# Mutational analysis of a minibinder against a Hymenobacter DUF1801 protein

The starting design is a 67-residue minibinder that lays its β-strands against strands and adjoining loops of the target, a DUF1801 domain-containing protein from Hymenobacter. Every structure and binding outcome here comes from prediction, not measurement.

Target sequence: MPKSDTLSQQIQQELRQQLQAVGSLSDSCQEIVTEQLTACLPLLLSLQPTRVSGWQDKLYHGAHLIIDFRNDCQLTVAEYCPAKDAAPDAADTRIFIHRRGTLQSYLACHHTKLEAALQRTLPTLAAGLAAMS

Starting design: MKEITIYHGDKKVVVDIIEEDGKMGALFRLYEKVDPNDDDNYRQIDMTFAPVKDAKDILRIVIKLLR

Backbone model:
């Protein structure tokens, strides 16, 4: 099997594991977030990620999916859906791009808009991957 | 964007302060030395994002992360 298919499975498995471990996420929220990330996987994989990890947020009910790339670039998807009593459009998903530990981009969105948000942030990631230093 | 690093023993917390639409929040990343004798090799072991109003809010969360 191509390595990209294996890494795609690892990204999906880590996300599902972290979302389930939160314990407060509905099956609907887990499905929607997973579908949105899955739709972005061909683009993410084309940027050649080197590692996937994740963990629960200790202080709030949320999950973090972390994807590392070359050149010390990192994409984080921080998912906090569903917050109890949240408005239907509440921003519950946050996307961070870091390079060499320094924050390069931040975007907040509702979890149903994760795909569009990732597409919007990826030029910043691509610029970090292309940076010569 | 502003960044603060707070060191405690073999751990550090890197805080990125973010303002969007008049609201202030911060991303907290907790790191731990892989080897206590190697000051250059940290691994990330936790992360949280929270709204913050001032330095007191930042310190409260840092303390919770450091236990």
């Amino acid at each position: 099997m191509p390595k990209s298919d294996t890494l795609s499975q690892q990204i999906q498995q880590e996300l599902r594991q972290q979302l389930q471990a939160v314990g407060s996420l509905s099956d609907s929220c887990q499905e929607i977030v997973t579908e949105q990330l899955t739709a972005c996987l061909p683009l993410l994989l084309s940027l050649q990620p080197t590692r996937v990890s994740g963990w629960q947020d200790k202080l709030y009910h949320g999950a973090h999916l972390i994807i590392d790339f070359r050149n010390d670039c990192q994409l984080t998807v921080a998912e906090y859906c569903p917050a109890k009593d949240a408005a239907p459009d509440a921003a519950d998903t946050r996307i961070f791009i870091h390079r060499r530990g320094t924050l390069q981009s931040y975007l907040a969105c509702h979890h149903t808009k994760l795909e569009a948000a990732l597409q919007r942030t990826l030029p910043t990631l691509a610029a970090g991957l292309a940076a010569m230093s | 964007m502003k960044e603060i690093t707070i060191y405690h023993g073999d751990k550090k917390v890197v805080v990125d302060i973010i303002e969007e639409d008049g609201k202030m929040g911060a991303l907290f990343r907790l790191y731990e030395k892989v080897d206590p004798n190697d000051d250059d090799n940290y691994r990330q072991i936790d992360m949280t994002f929270a709204p913050v109003k001032d330095a007191k809010d930042i310190l409260r969360i840092v303390i919770k992360l450091l236990r």

Binder strand 4, from Q44 to A50, runs past target W55, D57, Y60, H64 and Y80. Strands 2 and 3 cover target F96, H98, L103 and Y106, while the binder's helix rests against target L59. Each mutant is compared with the parent sequence, the best design up to that point.

## 1. T48K and F49Q

Binder T48 hydrogen-bonds to target D57, while F49 lies against target R94, F96 and Y106 and bonds to Y80 through its backbone. The double mutant is disfavored by the calculation. No reliable bound arrangement emerges, and either the lost hydroxyl or the lost ring could be responsible.

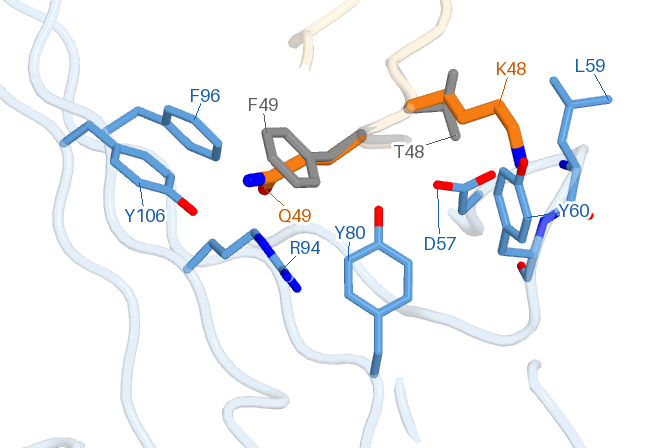
T48K and F49Q laid onto the parent's pose, with old side chains gray, new ones orange, and target residues including D57, Y80, R94 and F96 blue. These views use one predicted model apiece and draw its polar contacts as dashes; a bond that most other predictions lack is treated as absent in the text.

## 2. A50L

Binder A50, on strand 4, touches target Y60. Leucine leaves predicted stability about the same and is not kept. It also meets Y60, while binder K64 loses contact with target L59, so the extra bulk seems tolerated without adding anything.

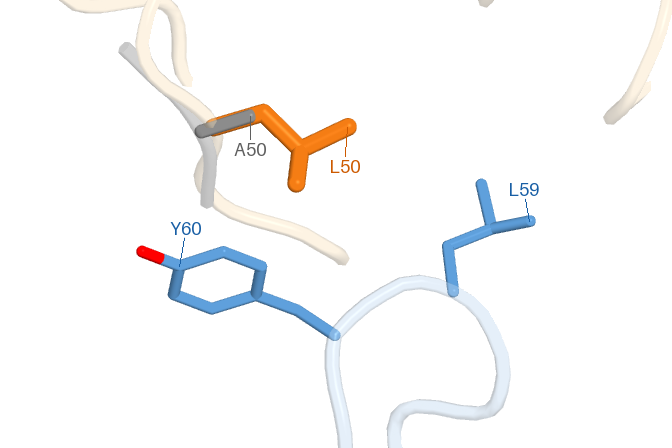
A50L with target L59 and Y60.

## 3. I18R

On strand 2, binder I18 sits against target L103 and Y106. Arginine is predicted to destabilize the complex. The mutant cannot be placed with confidence, but a long, charged side chain plausibly suits this largely nonpolar patch poorly.

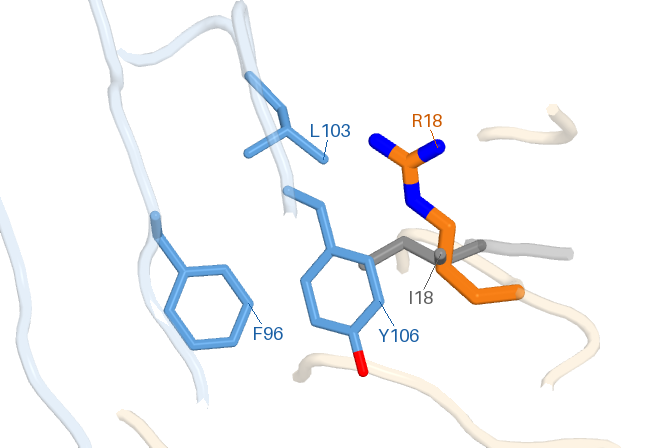
I18R with target F96, L103 and Y106.

## 4. D16V and L27I

Binder D16 hydrogen-bonds to target H98 and touches L103, and binder L27 leans on target F96. The calculation disfavors the pair. The new contacts are uncertain; valine cannot make the side-chain hydrogen bond and isoleucine branches differently, so either could contribute.

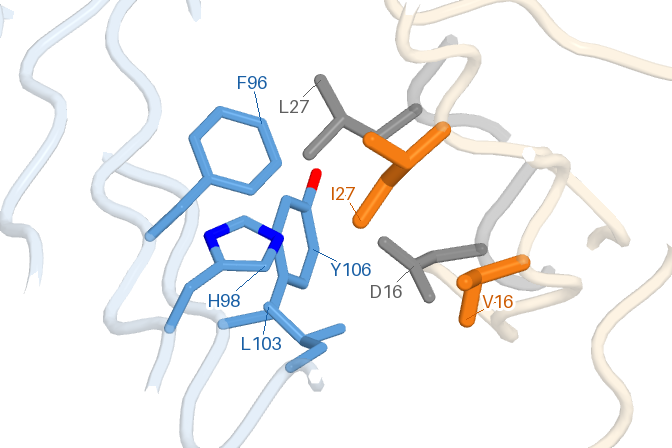
D16V and L27I with target F96, H98 and L103.

## 5. M47W

Binder M47, on strand 4, lies among target W55, H64 and T76. Tryptophan here is predicted to destabilize the complex. No dependable pose results, perhaps because the rigid indole is too large for the space.

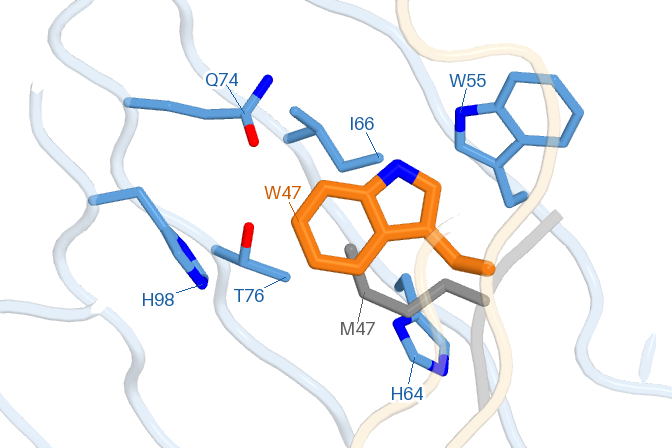
M47W with target W55, H64 and T76.

## 6. F49H

This mutation replaces only the binder's phenyl ring beside target R94, F96 and Y106. It is disfavored by the calculation, and the binding mode is unresolved. Histidine is aromatic but smaller and more polar, suggesting that the site prefers a hydrophobic ring.

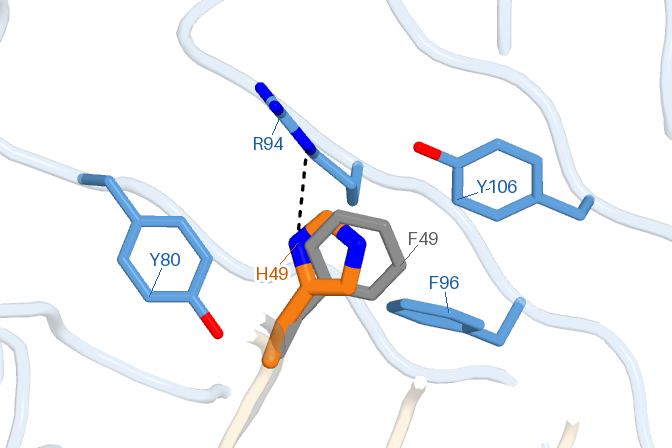
F49H with target Y80, R94, F96 and Y106.

## 7. E20T

Binder E20, on strand 2, rests against target Y106. The calculation is essentially indifferent to threonine, and the parent sequence stands. T20 only grazes Y106, while binder M47 reaches target I66 and the binder's F49 backbone bonds to target D57. These changes may offset one another.

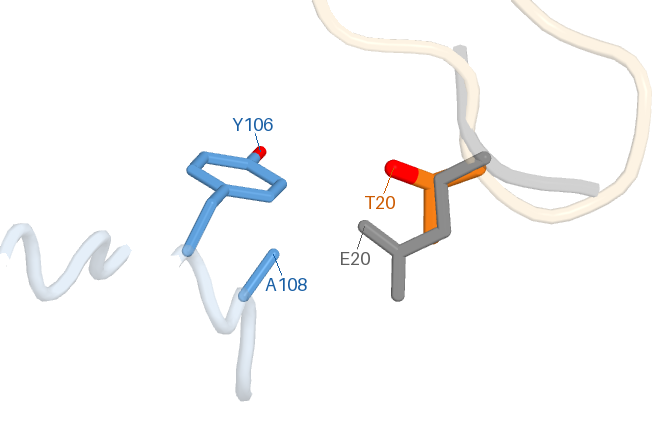
E20T with target Y106 and A108.

## 8. M47S

Serine replaces the binder methionine that contacts target W55, H64 and T76. The mutation is predicted to stabilize the complex greatly, and this mutant becomes the parent sequence.

S47 hydrogen-bonds to target W55 and H64 while staying against W55. Binder Q44 gains a hydrogen bond to target Q74, although binder F49 and L65 lose contact with target Y106 and L59, respectively. Tryptophan and histidine both carry ring nitrogens, and a small hydroxyl side chain probably satisfies these while letting the strand settle better than methionine or tryptophan allows.

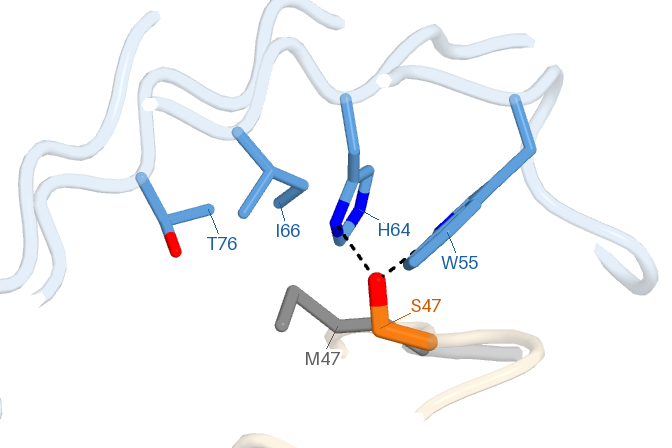
M47S with target W55, H64, I66 and T76.

## 9. F49E and L65E

In the new parent sequence, binder F49 contacts target Y80, R94 and F96, with backbone hydrogen bonds to D57 and Y80. Binder L65 touches target K58 and bonds to it through the backbone. The calculation strongly disfavors the glutamates and finds no trustworthy pose. Despite the nearby positive charges, losing the phenyl ring is a likely cost, as with F49H, though L65E may contribute.

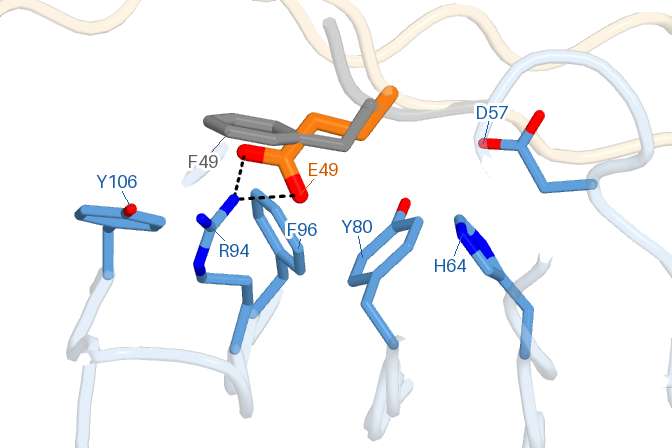
F49E with target D57, Y80, R94 and F96.

## 10. R29L and Q44V

Binder R29 lies along target H98, hydrogen-bonding to it and to the G101 backbone. Binder Q44 touches target W55 and bonds to Q74. Together the mutations are predicted to destabilize the complex substantially.

The binder shifts: L29 meets target F96 and H98, while V44 keeps W55 and bonds to Q74 through its backbone. Binder Y31 engages target H98 and binder L27 reaches target Y106, but binder D16 loses H98 and L103, and binder I18 loses F96. The new contacts apparently cannot replace the original polar network.

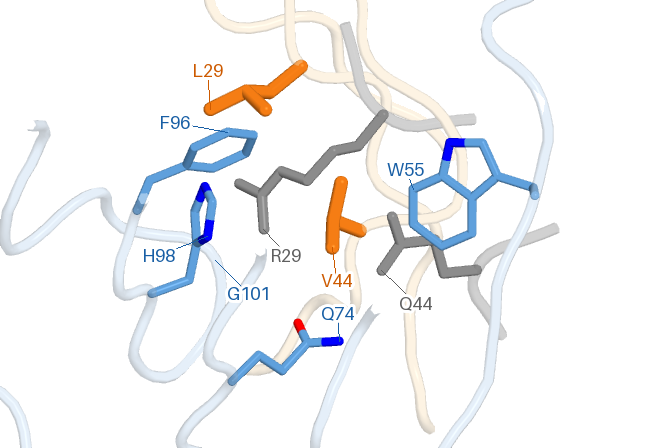
R29L and Q44V with target W55, Q74, F96, H98 and G101.

## 11. S47T and K64E

Binder S47 hydrogen-bonds to target W55 and H64, and K64 on the binder's helix touches target L59. This mutant is disfavored by the calculation. T47 touches H64 without serine's hydrogen bonds, whereas E64 still meets L59. Threonine's methyl may misalign the hydroxyl, but the charge reversal cannot be excluded as a cause.

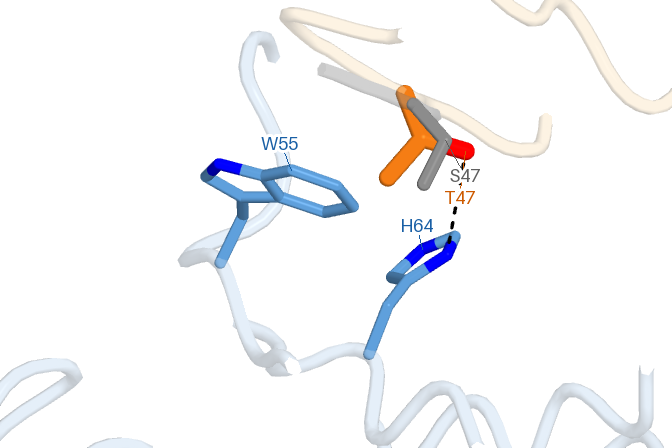
S47T with target W55 and H64.

## 12. R67Q

The binder's terminal R67 only brushes target K58. Glutamine is about neutral in the calculation and is not adopted. It makes no lasting target contact, consistent with a peripheral position. Binder S47 also loses its hydrogen bond to target W55, suggesting that this bond alone is not decisive.

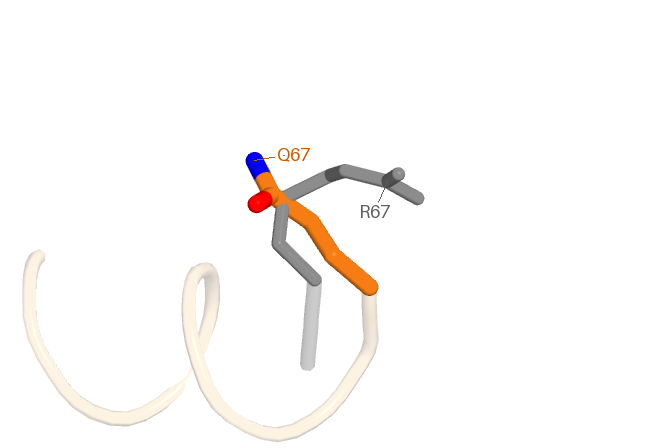
R67Q, with no target residue near enough to draw.

## 13. R29Y and T48D

Binder R29 bonds to target H98 and G101, and binder T48 to target D57. A large destabilization is predicted, with no well-defined complex. Aspartate may repel D57, and tyrosine cannot reproduce arginine's hydrogen bonding, but their effects are not separable.

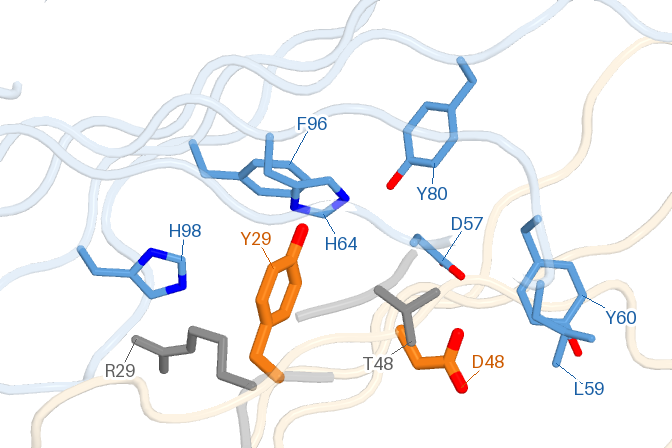
R29Y and T48D with target D57, F96 and H98.

## 14. E3Q and G25A

Binder E3, on strand 1, skims target G101 and T102, while G25, on strand 3, has no persistent target partner. The calculation favors this mutant, and both mutations enter the parent sequence.

Q3 hydrogen-bonds to the target G101 backbone, A25 stays off the interface, and binder I18 loses contact with target F96 and L103. Glutamine can donate a hydrogen bond where glutamate cannot, and alanine may steady the strand, so either could account for the gain.

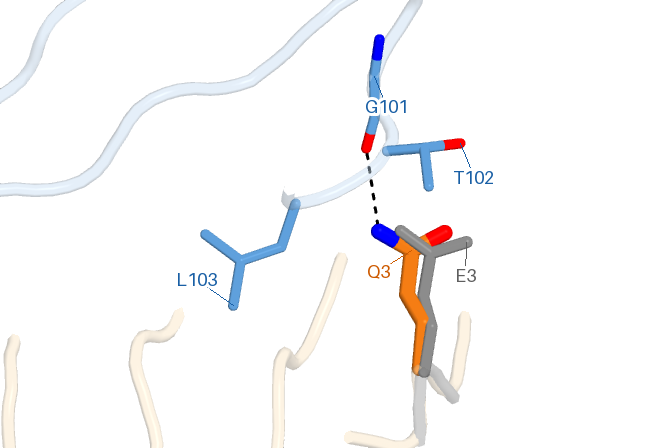
E3Q with target G101, T102 and L103.

## 15. R67Q

In the updated parent sequence, binder R67 has no sustained contact with the target. Predicted stability is again about unchanged, and arginine stays. Q67 likewise finds no partner, which probably explains the indifference.

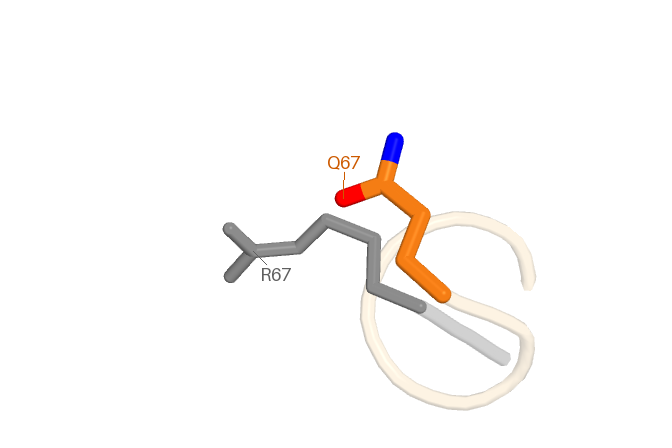
R67Q, with no target residue within drawing range.

## 16. L27Y and Q44Y

Binder L27 contacts target F96, and binder Q44 touches target W55 and bonds to Q74. The tyrosines are strongly disfavored by the calculation.

Y27 meets target F96 and H98, and Y44 meets target W55 and I66 without the Q74 bond. Binder I18 regains target F96 and L103, while binder S47 leaves W55 and forms a backbone-to-backbone bond with target K58. The larger rings may displace strand 4 from its preferred seat.

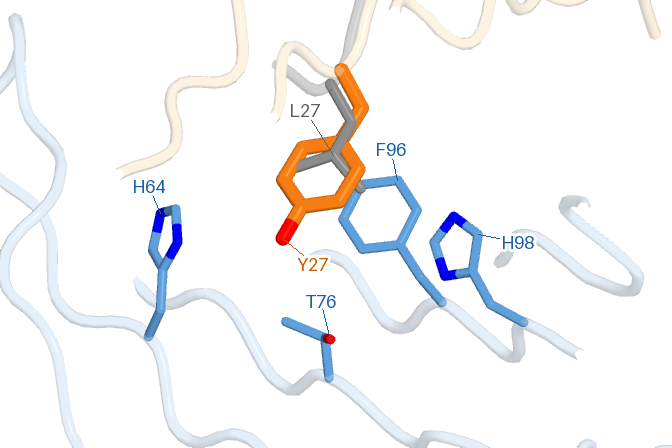
L27Y with target H64, T76, F96 and H98.

## The final design and the target's preferences

The best design carries E3Q, G25A and M47S, and the calculation favors it far above the start, with a confidently predicted interface.

Final design: MKQITIYHGDKKVVVDIIEEDGKMAALFRLYEKVDPNDDDNYRQIDSTFAPVKDAKDILRIVIKLLR

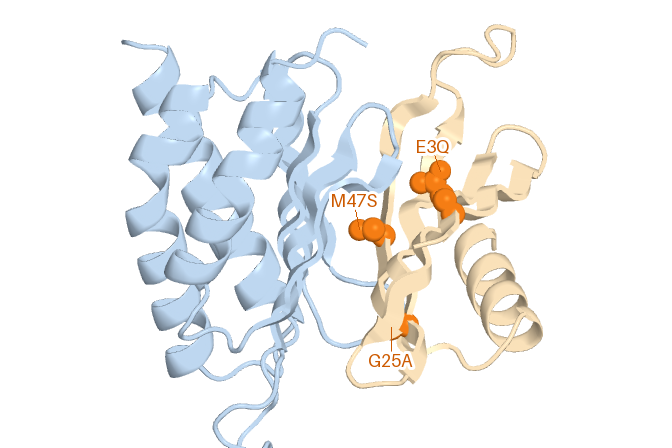
The final complex, with the target pale blue, the binder pale orange and side chains that differ from the start as orange spheres.

On binder strand 4, the predictions favor a small hydroxyl side chain, serine, at 47 beside target W55 and H64, and a hydrophobic ring, phenylalanine, at 49 against target Y80, R94 and F96. On strand 2, they prefer nonpolar I18 to arginine near target Y106. Single mutations support each of these choices.

Paired mutations suggest, less directly, keeping binder L27 against target F96 and retaining hydrogen-bonding side chains: T48 for target D57, Q44 for target Q74, D16 and R29 for target H98, and R29 and Q3 for the target G101 backbone, with Q3 tested only alongside A25. Binder positions 20, 50 and 67 tolerate the substitutions tried, although E20 forms a salt bridge with target R94 and a hydrogen bond to Y106 in the final model.

The predictions argue against bulk at binder position 47, polar replacements at 18 or 49, and trading the hydrogen-bonding residues for hydrophobic or aromatic ones.